Researcher: The target is a BTB domain-containing protein from Amniota: MACVACPRVGDSPFSSDKHAHLILAQMNKMRCGHNFCDVQLQVGEEAFKVHRLVLAASSPYFAALFTGGMKESSKDVVQILGVEAGIFQMLLDFIYTGIFTFVCYSE

The starting binder is a nanobody: QVQLQESGGGLVQAGGSLRLSCAAAGRTESFDAMGWFRQAPGKEREFVGTMRVPHDGIYYADSVKGRFIISRDNAKNTVYLQMNSLKPEDTAVYYCAAMNFDLAGLTFIQYWGQGTQVTVSS

Structure prediction before any mutation:
């Protein structure tokens, strides 16, 4: 017995590469406005208010950091060691936008 | 270590064209980004254009937009710069750049070429 009303999967007339970029751009606006941020990352003297979900989705380091089994893994302030704050800012911008800047050294 | 090598520079008259290429010797893995910079005598190195993979991030400096075209051969880890309608102000050493991110290690690695001279005569 055949189901005549079933839609055909895979015959969708479109998919949008822009959809993901639009959502990420909105999440970056939320980060810059400190909306929905659920953790503060402390890197040296600098603090960064961010979204756990975005970082965990983009980085195995943060995925492990935020899914640890201890109560303290849900802390509102988390120390990040082993990276310089300027480097961390560049990585964070890349995570939220896909945009990066080459560093030009003077000789 | 990875070595980027530019080629295709030279002397050209204003209004002319040149195509620069940049290849990575000894590397089979693709870069996350590649691009071009230039440095005129007595000036700081300046942005010309970059190409990101995935390719939603091709960006040009305003001074070259519409005249220069960046392209890439993914199979060869090679990036190109097609320079059209060249002007004397485009005279500079042109540098290729590439980058990889390591988000697991919270770091990145930049690579720079040694440069190739482009001279545009009036």

How does it sit?

Modeller: Mostly through CDR3. Numbering each chain sequentially, binder Leu103, Leu106 and Phe108 cover a hydrophobic, helical surface including target Tyr61, Ile87, Met90, Leu91 and Phe94. Binder Phe37, Met99, Trp112 and others gather around target Phe102, on a loop. All structures and effects here are computed predictions, not measurements.

Researcher: The first candidate has D56Y and A104Y. What happens?

Modeller: The pair is predicted to be harmful. Asp56 in CDR2 has no lasting contact, and Ala104 in CDR3 only grazes target Pro60 and Tyr61. With two tyrosines, no reliable placement emerges, so the cause is unclear.

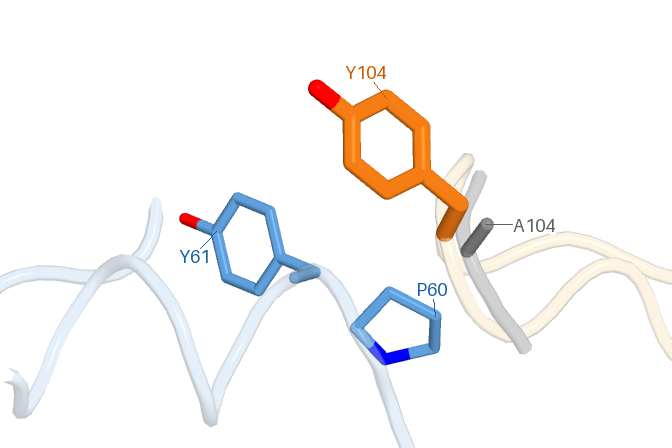
A104Y near target Pro60 and Tyr61, with the old side chain gray, the new orange and target residues blue. Only one of the repeated predictions is pictured each time, with dashes for its possible hydrogen bonds; only those that persist from model to model count as bonds in the text.

Researcher: And T107Y with F108Q?

Modeller: Harmful, by prediction, with no dependable pose. Thr107 only brushes target Leu91, but Phe108 rests on target Ile87 and Met90, which probably suit polar glutamine poorly.

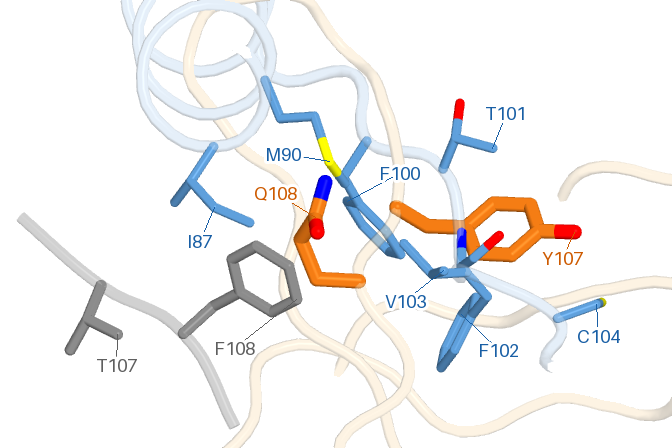
F108Q and T107Y, overlaid on the earlier pose, near target Ile87, Met90 and Phe102.

Researcher: What about D56T and F108K?

Modeller: These are predicted to be harmful, and the placement is uncertain. Asp56 has no steady contact to lose, while lysine would bring a charge to Phe108's greasy site, a plausible cost.

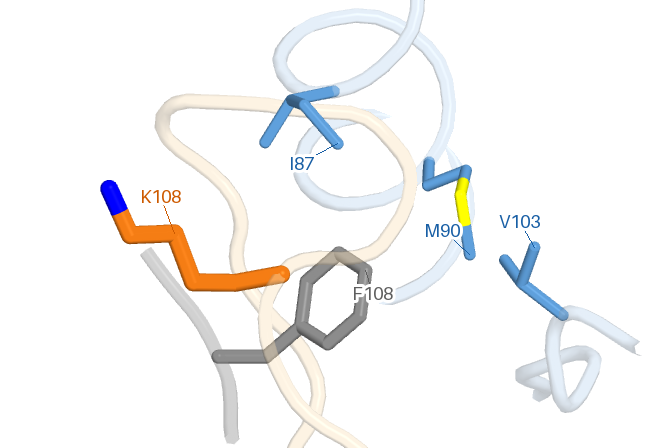
F108K, overlaid on the earlier pose, near target Ile87 and Met90.

Researcher: R52Y with A98W?

Modeller: The prediction is harmful, with no trustworthy pose. Arg52 in CDR2 leans on target Phe94, and Ala98 in CDR3 skims target Phe102. Either new ring might be hard to accommodate.

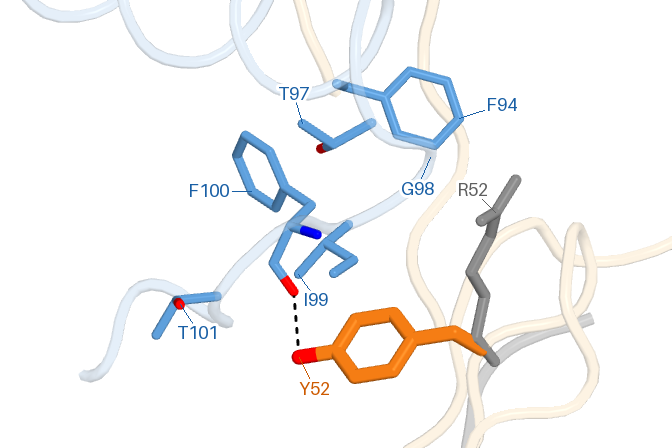
R52Y near target Phe94, Gly98 and Phe100.

Researcher: How do A97W and F101T fare?

Modeller: They are predicted to be harmful, leaving the binder's position unresolved. Tryptophan may crowd target Phe102, which Ala97 touches, and threonine offers less hydrophobic surface where binder Phe101 meets target Phe94 and Phe100.

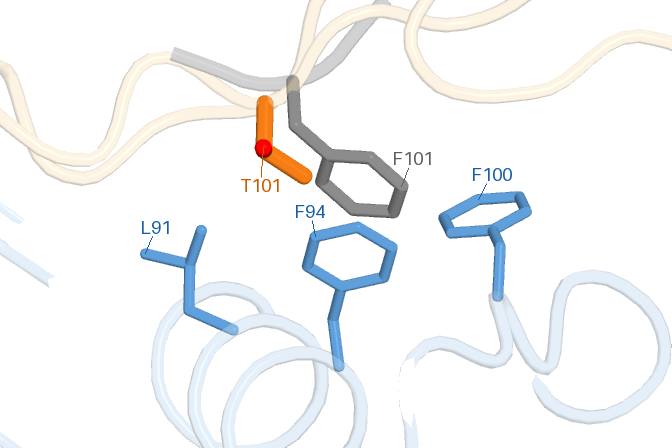
F101T near target Leu91, Phe94 and Phe100.

Researcher: L103I and F108L?

Modeller: This candidate is predicted to be harmless but no better, so the start remains the running best. Ile103 keeps target Phe94 and Ile95 but loses Leu91 and a backbone hydrogen bond to Ser59. Leu108 keeps target Ile87 and Met90 and adds Leu91, while binder Trp112 gains a hydrogen bond to the target backbone. Gains and losses may cancel.

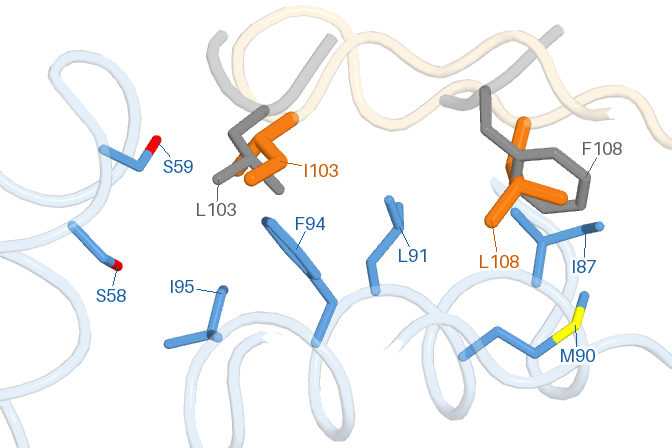
L103I and F108L near target Ser59, Ile87, Met90, Leu91 and Phe94.

Researcher: M99A with F108I?

Modeller: Together they are predicted to be helpful, and both enter the running best. Binder Ala99 still touches target Phe100 and Phe102 despite its smaller size. Ile108 retains target Ile87 and Met90 and also reaches Leu91 and Phe100. A branched side chain may fit this hollow better than a ring, though neither mutation is isolated.

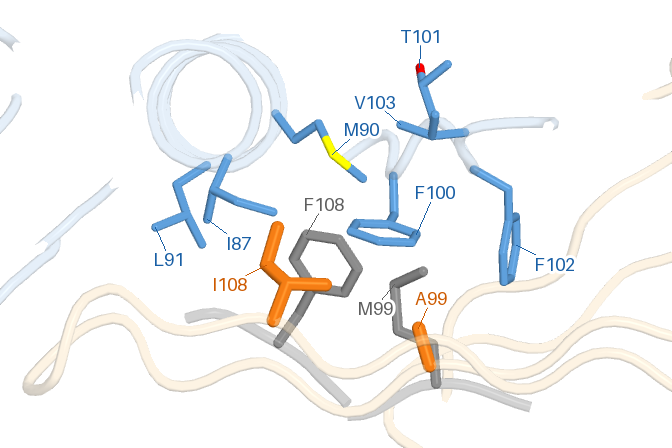
F108I and M99A near target Ile87, Met90, Leu91, Phe100 and Phe102.

Researcher: What do R52Q and H55D do?

Modeller: They are predicted to be helpful and carry forward. In the running best, Arg52 touches target Phe94 and hydrogen-bonds to the backbone of Gly98. Gln52 gives up Phe94, bonds to the backbones of both Gly98 and Phe100, and lies against target Ile99 and Phe100. An amide can donate and accept hydrogen bonds, which suits exposed backbone. Position 55 makes no steady contact either way, so its share is unknown.

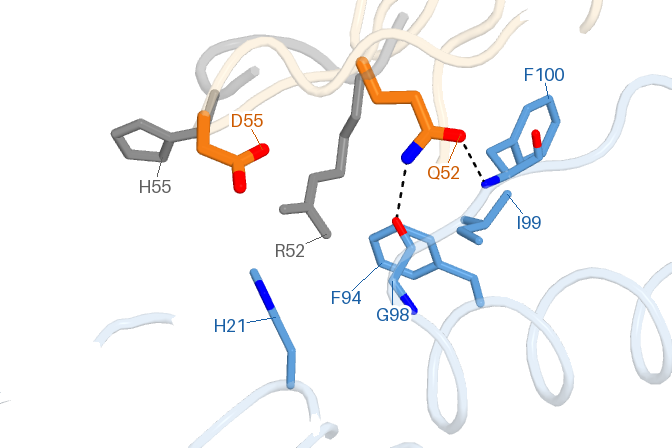
R52Q and H55D near target His21, Gly98, Ile99 and Phe100.

Researcher: T50K and L103I?

Modeller: Harmless is the prediction, with no gain, so neither is kept. Like Thr50, Lys50 in CDR2 touches target Phe102, and it adds a hydrogen bond to the backbone of Phe100. Ile103 again loses target Leu91 and the bond to Ser59, perhaps offsetting that.

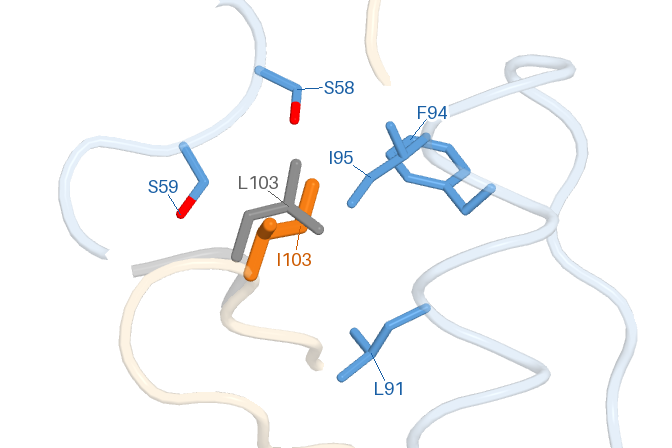
L103I near target Ser59, Leu91, Phe94 and Ile95.

Researcher: A98W with L106V?

Modeller: That is predicted to be very harmful. Trp98 only skims target Phe102, as alanine does. Val106 keeps target Tyr61, Phe62 and Leu91 but trades Val83 for Phe88. Elsewhere, binder Tyr59, Leu103 and Ala104 each lose a contact, suggesting the loops sit differently.

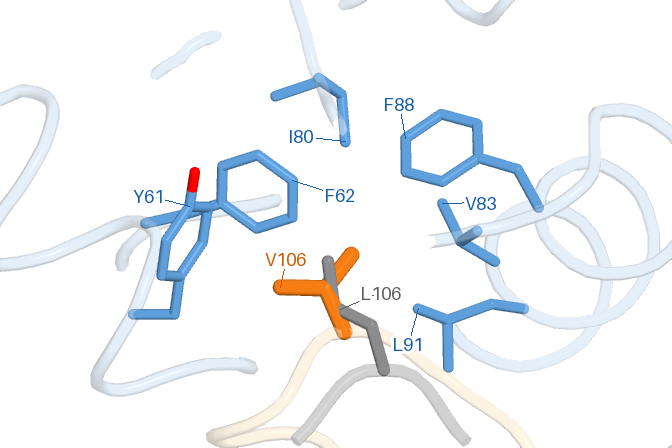
L106V near target Tyr61, Phe62, Val83, Phe88 and Leu91.

Researcher: Y59T and L106E?

Modeller: Strongly harmful, according to the prediction, and no credible pose remains. Threonine removes the CDR2 ring resting on target Ile99. Glutamate would put a charge in Leu106's hydrophobic pocket, which is probably costly.

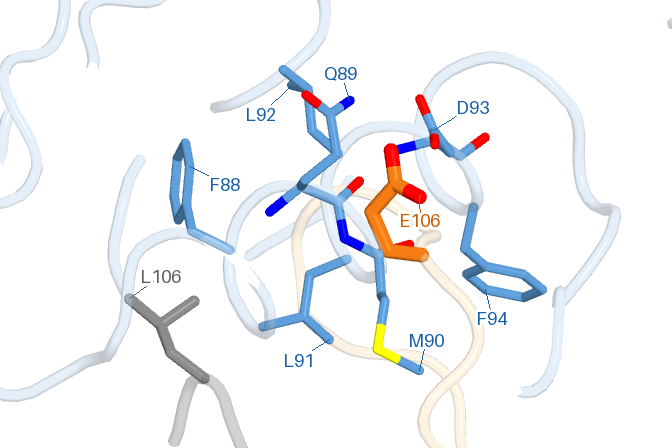
L106E, overlaid on the earlier pose, near target Phe88, Leu91 and Phe94.

Researcher: What about A97K and I108P?

Modeller: They are predicted to be severely harmful. Lys97 still touches target Phe102, but Pro108 retains only target Phe100, abandoning Ile87, Met90 and Leu91. Binder Leu103 also loses target Leu91 and Ile95. Proline's rigid ring may distort CDR3.

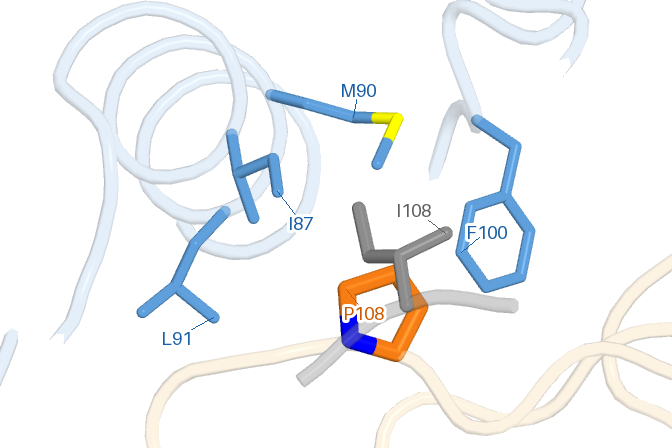
I108P near target Ile87, Met90, Leu91 and Phe100.

Researcher: A33Y with T50S?

Modeller: The predicted effect is very harmful. Tyr33 in CDR1 keeps alanine's contacts with target Phe100 and Phe102 and adds a hydrogen bond to the Phe100 backbone. But Ser50 and binder Trp112 lose target Phe102, and binder Leu103 and Leu106 lose target Leu91. The new bond apparently cannot repay the lost packing.

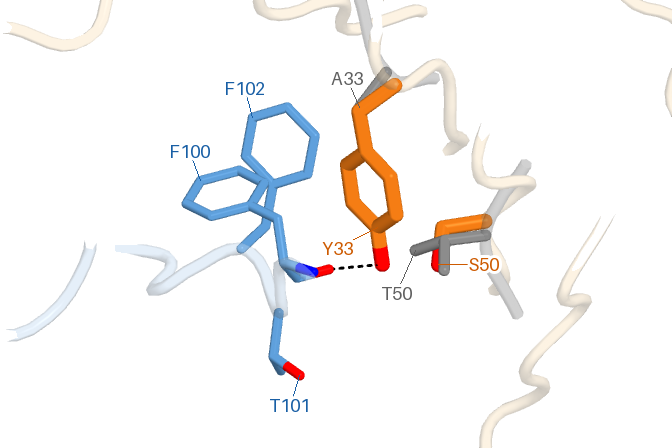
A33Y and T50S near target Phe100 and Phe102.

Researcher: M34R and L106F?

Modeller: This pair is predicted to be highly harmful. Phe106 keeps leucine's partners and adds target Ile80 and Phe88, yet binder Leu103 loses its bond to target Ser59, and Ala104 leaves target Pro60. Position 34 in CDR1 only grazes target Phe102 either way, but it usually faces the nanobody core, where arginine could be disruptive.

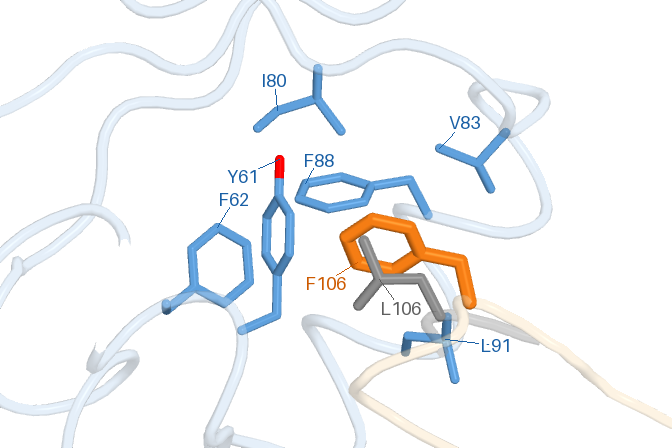
L106F near target Tyr61, Phe62, Ile80, Phe88 and Leu91.

Researcher: F101M with T107A?

Modeller: Very harmful, the prediction says, with no convincing placement. Flexible methionine may brace target Phe94 and Phe100 less well than the ring does. Thr107 has little contact but could help shape CDR3.

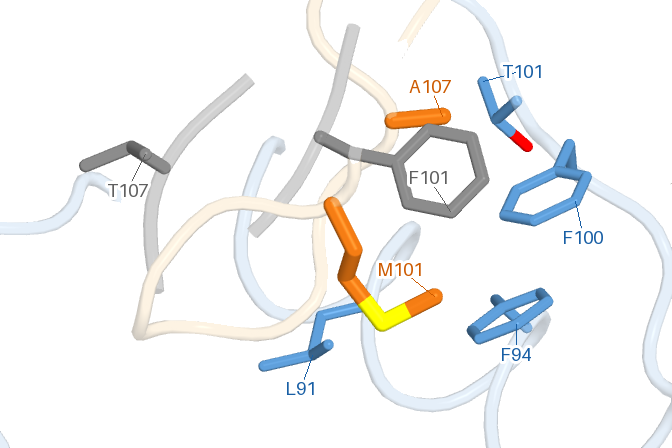
F101M and T107A near target Leu91, Phe94 and Phe100.

Researcher: G57R and F101I?

Modeller: These are predicted to be helpful and join the running best. Gly57 in CDR2 has no steady contact, whereas Arg57 reaches target His21, lying against it and forming a hydrogen bond. Ile101 preserves the contacts with target Phe94 and Phe100, so a ring seems unnecessary there. Binder Gln52 and Leu103 each shed a contact, and the credit cannot be divided between the mutations.

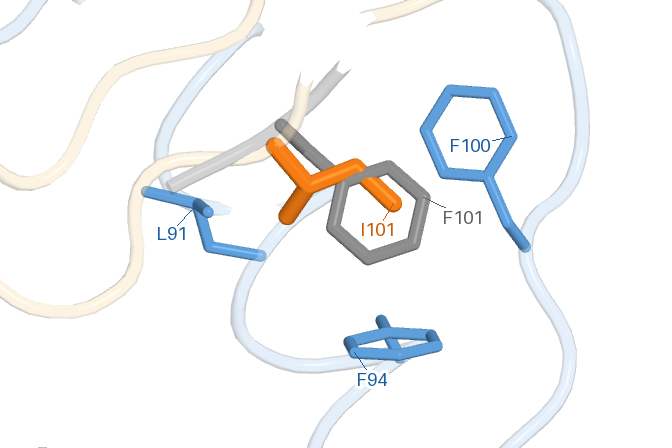
F101I near target Leu91, Phe94 and Phe100.

Researcher: A99I with T107E?

Modeller: The combination is predicted to be very harmful. Binder Ile99 touches target Phe100 and Phe102 just as alanine does, and Glu107 only brushes target Leu91. The contacts do not explain the drop, though crowding or a charge beside the hydrophobic surface might.

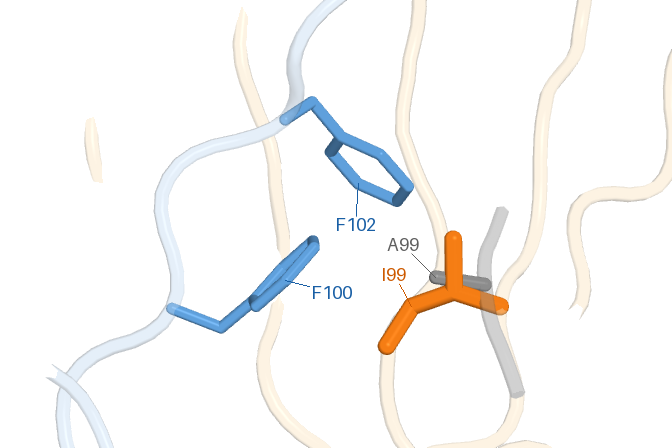
A99I near target Phe100 and Phe102.

Researcher: Which design is best overall?

Modeller: The one carrying R52Q, H55D, G57R, M99A, F101I and F108I: QVQLQESGGGLVQAGGSLRLSCAAAGRTESFDAMGWFRQAPGKEREFVGTMQVPDDRIYYADSVKGRFIISRDNAKNTVYLQMNSLKPEDTAVYYCAAANIDLAGLTIIQYWGQGTQVTVSS

It is predicted to be far better than the start, with moderate confidence in its interface.

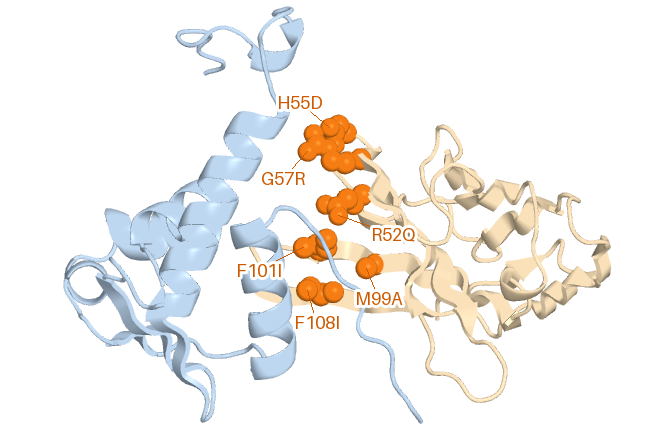
The final complex, target pale blue and binder pale orange, with side chains differing from the start as orange spheres.

Researcher: What does this target want from a binder?

Modeller: The predictions favor medium-sized aliphatic side chains in CDR3: Ile101 against target Phe94 and Phe100, leucine or isoleucine at 103 by Phe94 and Ile95, Leu106 by Tyr61, Phe62 and Leu91, and Ile108 across Ile87, Met90, Leu91 and Phe100. Around target Phe102, they favor alanines at binder 33, 97 and 99, flanked by framework Phe37 and Trp112. Polar groups appear best where they find partners, as binder Gln52, Gln110 and Trp112 do on the target backbone and Arg57 does at target His21.

Because mutations come in pairs, individual blame is uncertain. Still, the predictions argue against charge or any size change at binder 106, polar residues or proline at 108, replacing Thr107, and bulky residues at 33, 97, 98 or 104. An extra contact seems worth little if the surrounding packing suffers.